Mutating a helical minibinder against a bacterial DUF6883 domain-containing protein

Target sequence, possibly one domain of the protein: MKLPNPSKTFIDDNKLAGYSLNVNHDEGKHKARVFKSALNLTIDNIEELKQALLEAVKTYEAILDKANSYGQKYIIDFPLTRDNKTAIVHSVWIVRNDENFPRLVTCYLL

Starting binder, 64 residues: SYEEAAINLVLAALQAARSKAQARLIMKYLRRAMRALRRGDMRTFEHYMRKLRELLAKYERMNQ

A model of the two together, with the target as the first chain:
């Protein structure tokens, strides 16, 4: 299934930078190390990852995940190629109960 | 694990893919395999694993 209103997708840049790409961030450093080792993708390339996530919402179908008190969660797995290396990005999205667009919850490489 | 096997097969198929349409089809089959796995439907999971192996073989032949 496709997520609603993909052009309205919200990604919090500070959370993406800290929780997925900052090797010095207490909660995100392990994800950041994998992005760096697998794709040579670091915080200096955050805009590239952000654009890949926005495109994935438009391009790939989602798996329905569990709902919580805030909304319905979805999973989009998609390929990302950089420097002749390919990995699969696991991205988790929520559509909040009172909204009609996806918000990025987290992403990391499988 | 079953998840690791699916991921490794998809990475191999993506290496052989030459178009966005091919990559989308590979990811469609991974999505179906993973959904089946999450609900314990091993027959459906194995069906899509076979489909992925077929795509890998097909795309490798097309690249020769």
């Amino acid at each position: 299934m496709k997520l609603p209103n993909p052009s309205k997708t919200f990604i919090d840049d500070n959370k993406l930078a800290g929780y997925s790409l900052n090797v010095n961030h207490d909660e995100g450093k392990h994800k950041a190390r994998v992005f760096k080792s697998a794709l040579n993708l670091t915080i200096d390339n955050i805009e590239e990852l952000k654009q890949a996530l926005l495109e994935a919402v438009k391009t790939y179908e989602a798996i329905l995940d569990k709902a919580n008190s805030y909304g319905q969660k979805y999973i989009i797995d998609f390929p990302l190629t950089r420097d002749n290396k390919t990995a699969i990005v696991h991205s988790v999205w929520i559509v909040r109960n009172d909204e009609n667009f996806p918000r990025l919850v987290t992403c990391y490489l499988l | 694990s079953y998840e690791e096997a699916a991921i490794n097969l998809v990475l191999a198929a993506l290496q052989a893919a030459r178009s966005k349409a091919q990559a989308r089809l590979i990811m469609k089959y991974l999505r179906r395999a993973m959904r089946a796995l999450r609900r314990g439907d091993m027959r459906t999971f194995e069906h899509y694993m076979r489909k992925l192996r077929e795509l890998l073989a097909k795309y490798e032949r097309m690249n020769q």

The site lies mostly on the target's strands and neighboring loops. It mixes nonpolar and aromatic residues (Y60, I63, F78, P79, A87, I88, L110) with acidic ones (E61, D65, D77), and the binder meets it with helices 1 and 2. All structures and outcomes here are model predictions, and none comes from an experiment. Every mutation is in the binder, and each variant is compared with its parent, the best design so far.

1. Problem: L11 in helix 1 rests on target A87 and I88. In helix 2, M27 covers target Y60, D77, F78 and P79, while R31 touches target I63 and forms a salt bridge with E61. What does L11→H/M27→E/R31→W do? Solution: The combination is predicted to be severely damaging, and the parent stays. The variant has no reliable placement on the target. Making two nonpolar contacts polar and removing a salt bridge could all contribute, but their effects cannot be separated here.

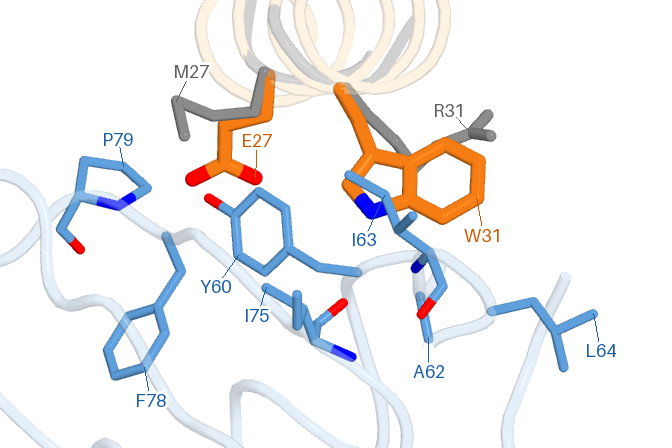
M27→E/R31→W overlaid on the parent's pose near target Y60, I63, F78 and P79, with old side chains gray, new ones orange and target residues blue. Here and below, any dashes link polar atoms that lie close in one sampled model; the text counts only contacts that most of the models share.

2. Problem: I7 in helix 1 leans on target L110. How does the shorter side chain of I7→V fare? Solution: It is predicted to be tolerated, with no clear gain, so I7 remains. Valine still reaches L110, which may explain the tie. Binder V10 loses target I88 and binder L14 loses target T86, while M27 picks up I88.

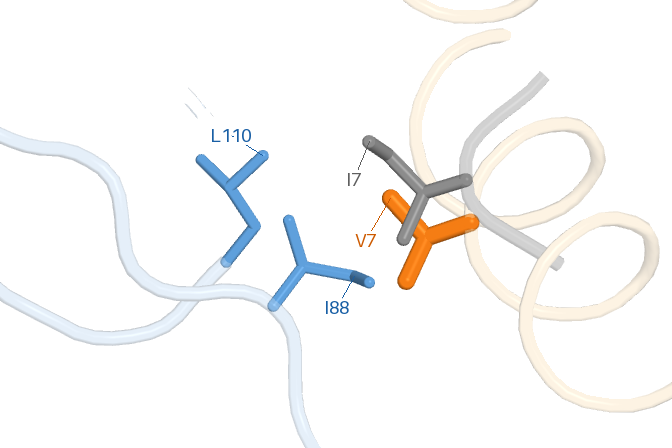
I7→V with target I88 and L110.

3. Problem: R38 in helix 2 only grazes target I63 and I75. What follows from R38→K? Solution: The predicted effect is neutral, and the parent is kept. K38 makes no lasting contact, while binder R35 settles against target I63. Exchanging one positive residue for another at the rim probably changes little.

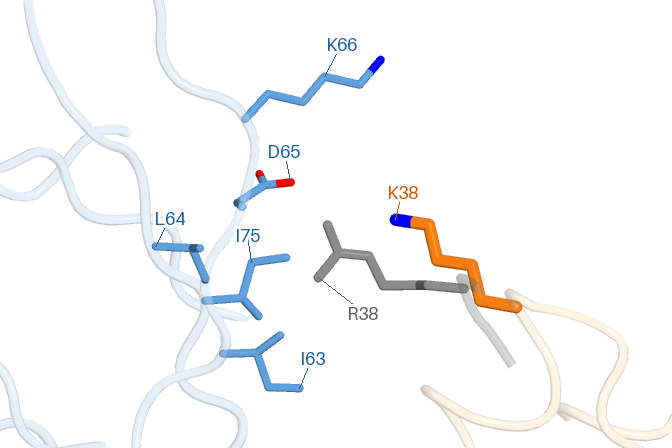
R38→K with target I63, D65 and I75.

4. Problem: R35 in helix 2 brushes target I63. What happens with R35→A? Solution: The mutation is computed to be neutral and is not carried forward. Alanine has no steady partner on the target, suggesting that the long side chain contributes little in this parent.

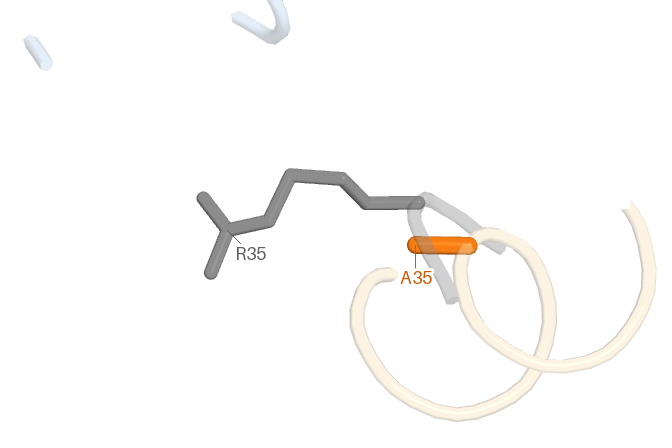
R35→A, with no target residue near enough to be drawn.

5. Problem: V10 in helix 1 sits against target I88. How does the longer, more flexible side chain of V10→M compare? Solution: It is computed to be strongly unfavorable, so valine stays. No dependable bound arrangement emerges. Methionine is also nonpolar, so limited room beside I88 is a likely cause.

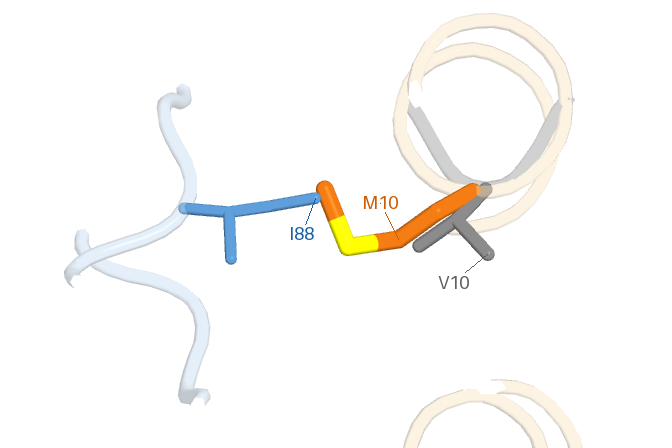
V10→M overlaid on the parent's pose, with target I88.

6. Problem: L11 contacts target A87 and I88. What is the effect of L11→N, similar in size but polar? Solution: The predicted effect is strongly negative, and leucine is retained. The binder can no longer be placed with confidence. An amide here would probably give up water without finding hydrogen-bond partners among these nonpolar side chains.

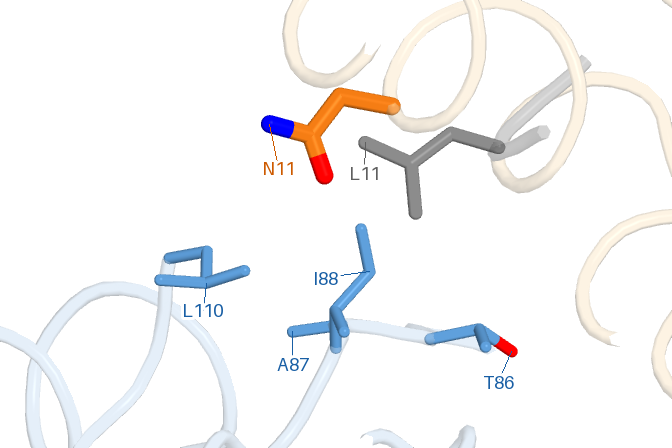
L11→N with target T86, A87, I88 and L110.

7. Problem: A23 in helix 2 lies just within reach of target Y60. What does A23→M do? Solution: It is predicted to be advantageous, and this variant becomes the parent. M23 lies against target P79. The longer side chain plausibly extends the nonpolar patch that binder L14 and M27 already form around that proline.

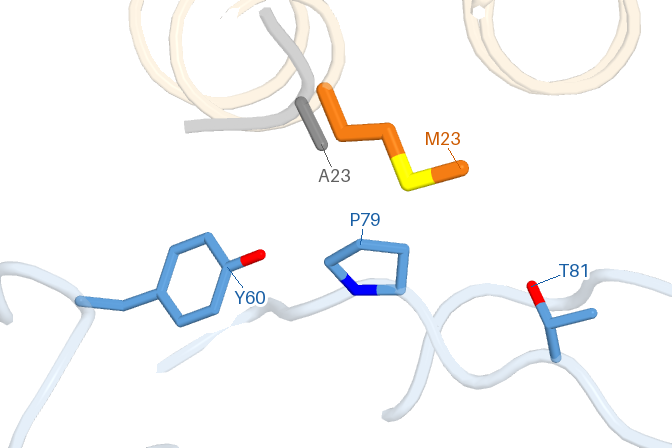
A23→M with target Y60, P79 and T81.

8. Problem: In the new parent, V10 still meets target I88. How does an aromatic ring, V10→F, fare there? Solution: The ring is predicted to be highly damaging, and the parent stands. No well-defined complex results. Together with the methionine variant, this suggests that position 10 cannot house a large side chain, whether flexible or rigid.

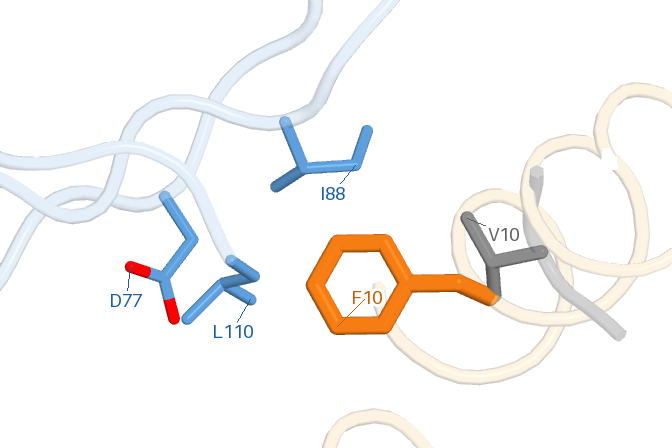
V10→F with target D77, I88 and L110.

9. Problem: R31 lies along target E61 and I63 and pairs with the charge of E61. What comes of R31→D? Solution: The charge reversal is computed to be very unfavorable and is dropped. The binder's position becomes uncertain. Aspartate removes the salt bridge and brings a negative charge toward E61, so repulsion is a reasonable explanation.

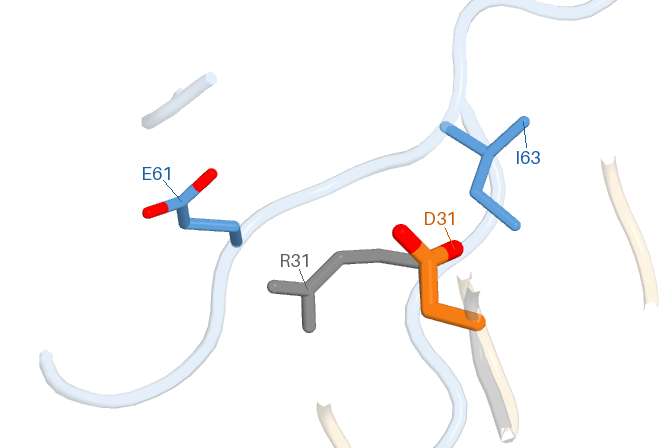
R31→D overlaid on the parent's pose, with target E61 and I63.

10. Problem: L30 in helix 2 makes glancing contact with target I88. What is the effect of L30→Y? Solution: The predicted effect is strongly positive, and Y30 joins M23 in the parent. Tyrosine packs against target D77, although binder M27 loses contact with target F78. A large ring with a polar tip seems well suited to this border between nonpolar and acidic surface.

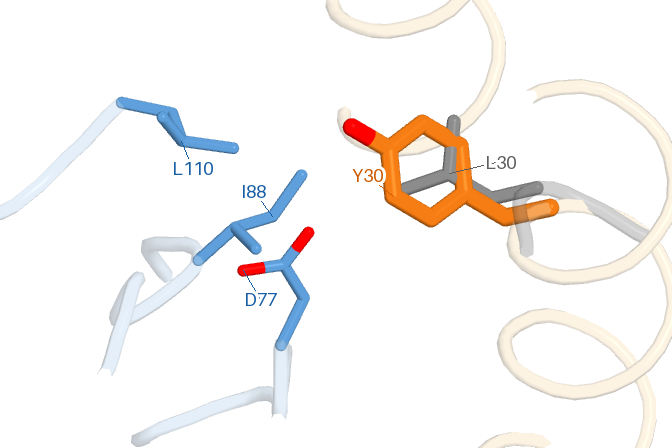
L30→Y with target D77, I88 and L110.

11. Problem: L11 remains seated on target A87 and I88. How does L11→F, nonpolar but larger, compare? Solution: It is computed to be sharply unfavorable, so L11 stays. Phenylalanine only skims target T86 and I88, and the A87 contact disappears. Since asparagine also fares badly, this position appears to need leucine's shape as well as its nonpolar character.

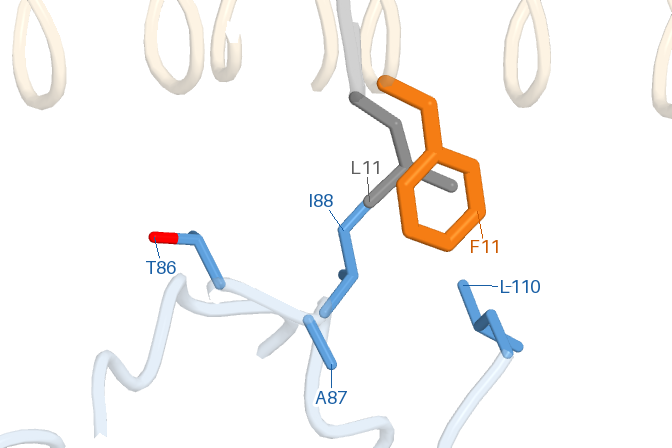
L11→F with target T86, A87, I88 and L110.

12. Problem: Y30 rests on target D77. What happens with Y30→N, which can also donate a hydrogen bond? Solution: A large negative effect is predicted, and tyrosine is kept. The variant finds no convincing position on the target. Polarity alone seems insufficient, probably because asparagine, like the earlier leucine, lacks the reach and broad face of tyrosine.

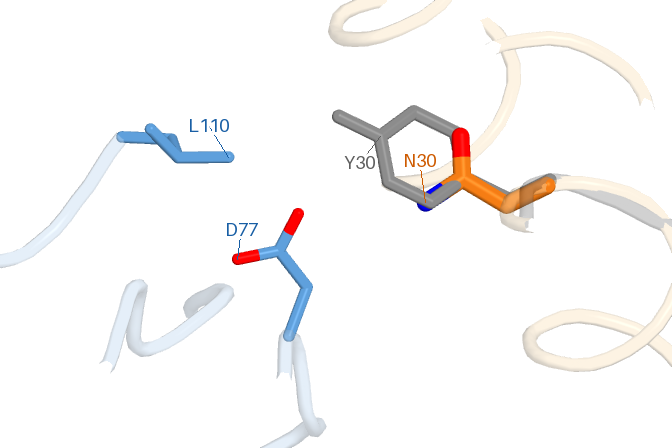
Y30→N overlaid on the parent's pose, with target D77 and L110.

13. Problem: In the current parent, R31 touches target E61 and I63 without a salt bridge. What does R31→T do? Solution: The mutation is computed to be favorable and is carried forward. Threonine keeps both contacts, binder R32 forms a salt bridge with target E61, and M27 regains target F78. A compact neutral residue apparently supplies the packing while its neighbor supplies the charge. This also suggests that aspartate suffers more from its charge than from its shortness.

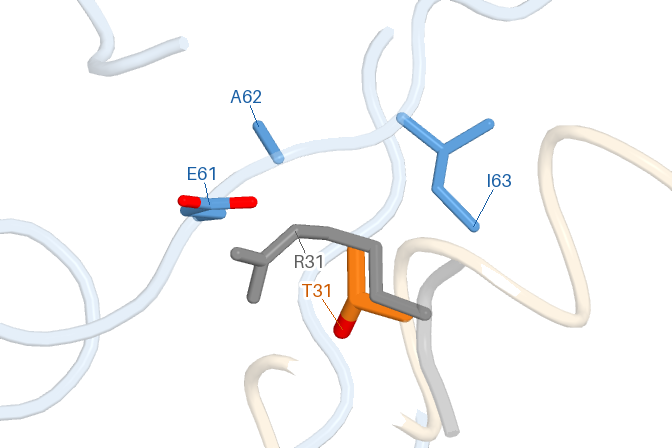
R31→T with target E61, A62 and I63.

14. Problem: V10 contacts target I88. In helix 2, M34 grazes target I63 and R39 has no steady target contact. How does V10→A/M34→K/R39→Q fare? Solution: The set is predicted to be advantageous, and all three mutations enter the parent. K34 lies on target I63 and forms a salt bridge with D77, A10 only brushes I88, and Q39 stays clear. Binder Y30 gains a hydrogen bond to D77, and M27 reaches I88. Better pairing with D77 or less crowding at position 10 may help, but no single mutation can take the credit.

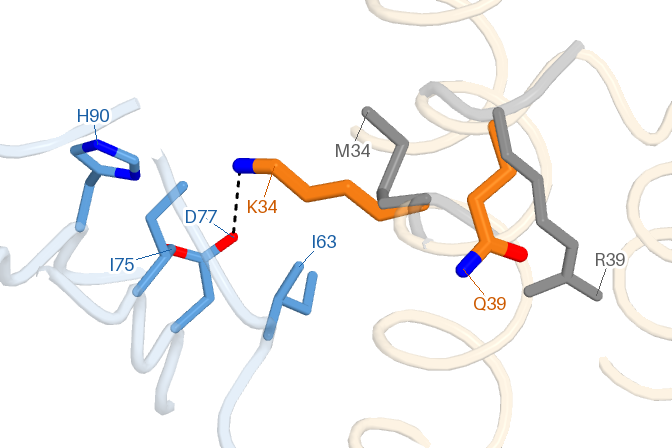
M34→K/R39→Q with target I63, I75, D77 and H90.

15. Problem: H47 in helix 3 has no stable contact with the target. What follows from H47→K? Solution: The predicted effect is negligible, leaving the parent unchanged. Lysine finds no partner either, and is presumably too far from the target's acidic residues for its charge to matter.

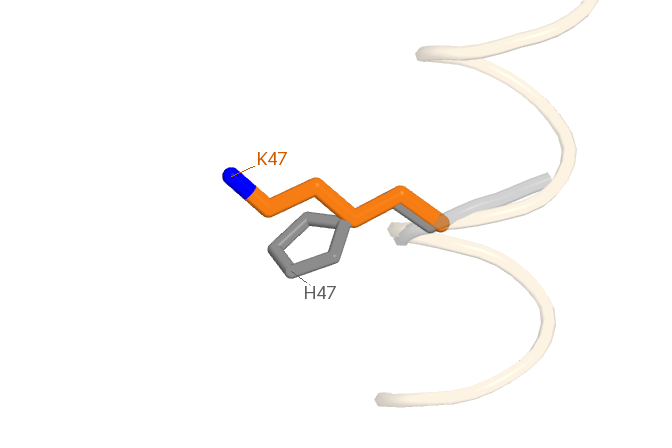
H47→K, with no target residue near enough to be drawn.

16. Problem: K34 touches target I63 and forms a salt bridge with target D77. What is the effect of K34→Q? Solution: Glutamine is predicted to be tolerated, about level with the parent, which keeps lysine. Q34 loses the bridge and only skims I63, while binder R35 gains a bridge to target E61. Either the new pair compensates or the original one is worth little.

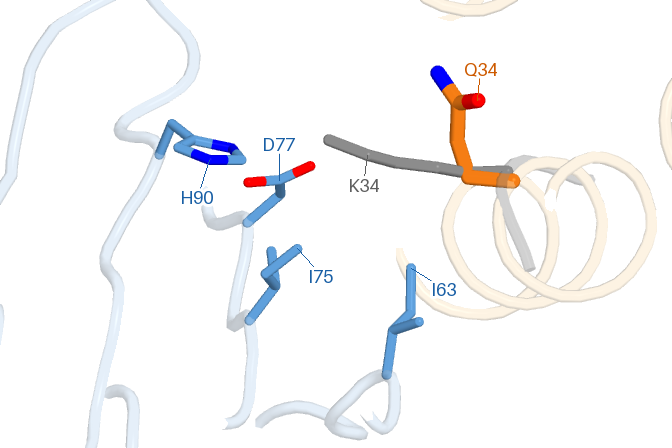
K34→Q with target I63, I75, D77 and H90.

17. Problem: K34 engages target I63 and D77, while H47 and M62 in helix 3 have no steady target partners. What does K34→I/H47→F/M62→Q do? Solution: The combination is computed to be neutral and is not adopted. I34 keeps the I63 contact, and F47 and Q62 remain off the interface. Target D77 loses both its salt bridge and its hydrogen bond from binder Y30. The contacts do not explain why these losses leave the outcome unchanged.

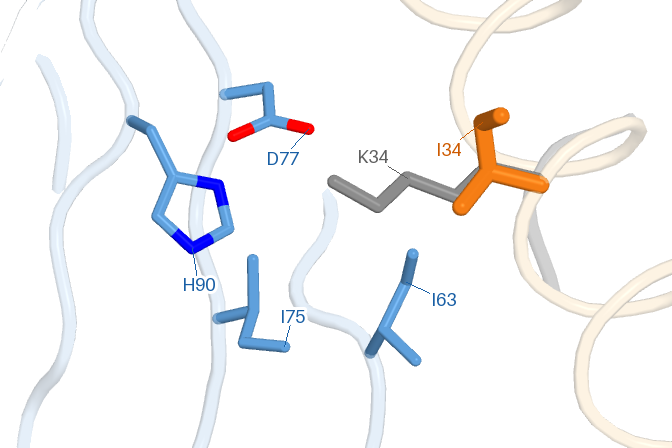
K34→I with target I63, I75, D77 and H90.

The best design overall is variant 14, which carries V10→A/A23→M/L30→Y/R31→T/M34→K/R39→Q. It is computed to be far more favorable than the start, and its interface is predicted with confidence.

Final sequence: SYEEAAINLALAALQAARSKAQMRLIMKYYTRAKRALRQGDMRTFEHYMRKLRELLAKYERMNQ

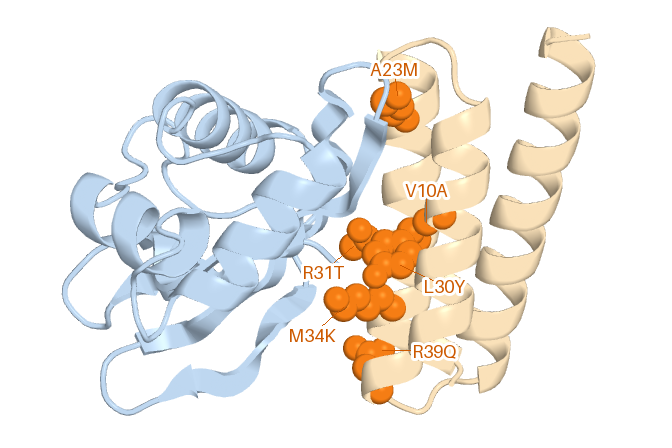
The whole final complex, with the target pale blue, the binder pale orange and side chains that differ from the start shown as orange spheres.

Against this target, the predictions favor a closely fitted nonpolar core. On binder helix 1, L11 covers target A87 and I88, L14 spans target P79, T86 and I88, and position 7 meets target L110 with isoleucine or valine. Position 10 is best kept small, as valine or alanine. On helix 2, M23 and M27 gather around target P79, while R24 lies on target T59 and Y60.

Beside that core, the predictions favor tyrosine at binder position 30 against target D77, the source of the largest single gain, and a compact neutral threonine at 31 against target E61 and I63. Binder R32, K34 and R38 pair with target E61, D77 and D65, respectively, although a modelled salt bridge need not be essential, as the tolerance at position 34 shows. Positions 35 and 38 accept the mutations tried in the starting design, and the tested helix 3 positions appear to matter little. The changes predicted to be worth avoiding are bulk at 10, a polar or aromatic replacement for L11, a short polar residue at 30, and a negative charge at 31.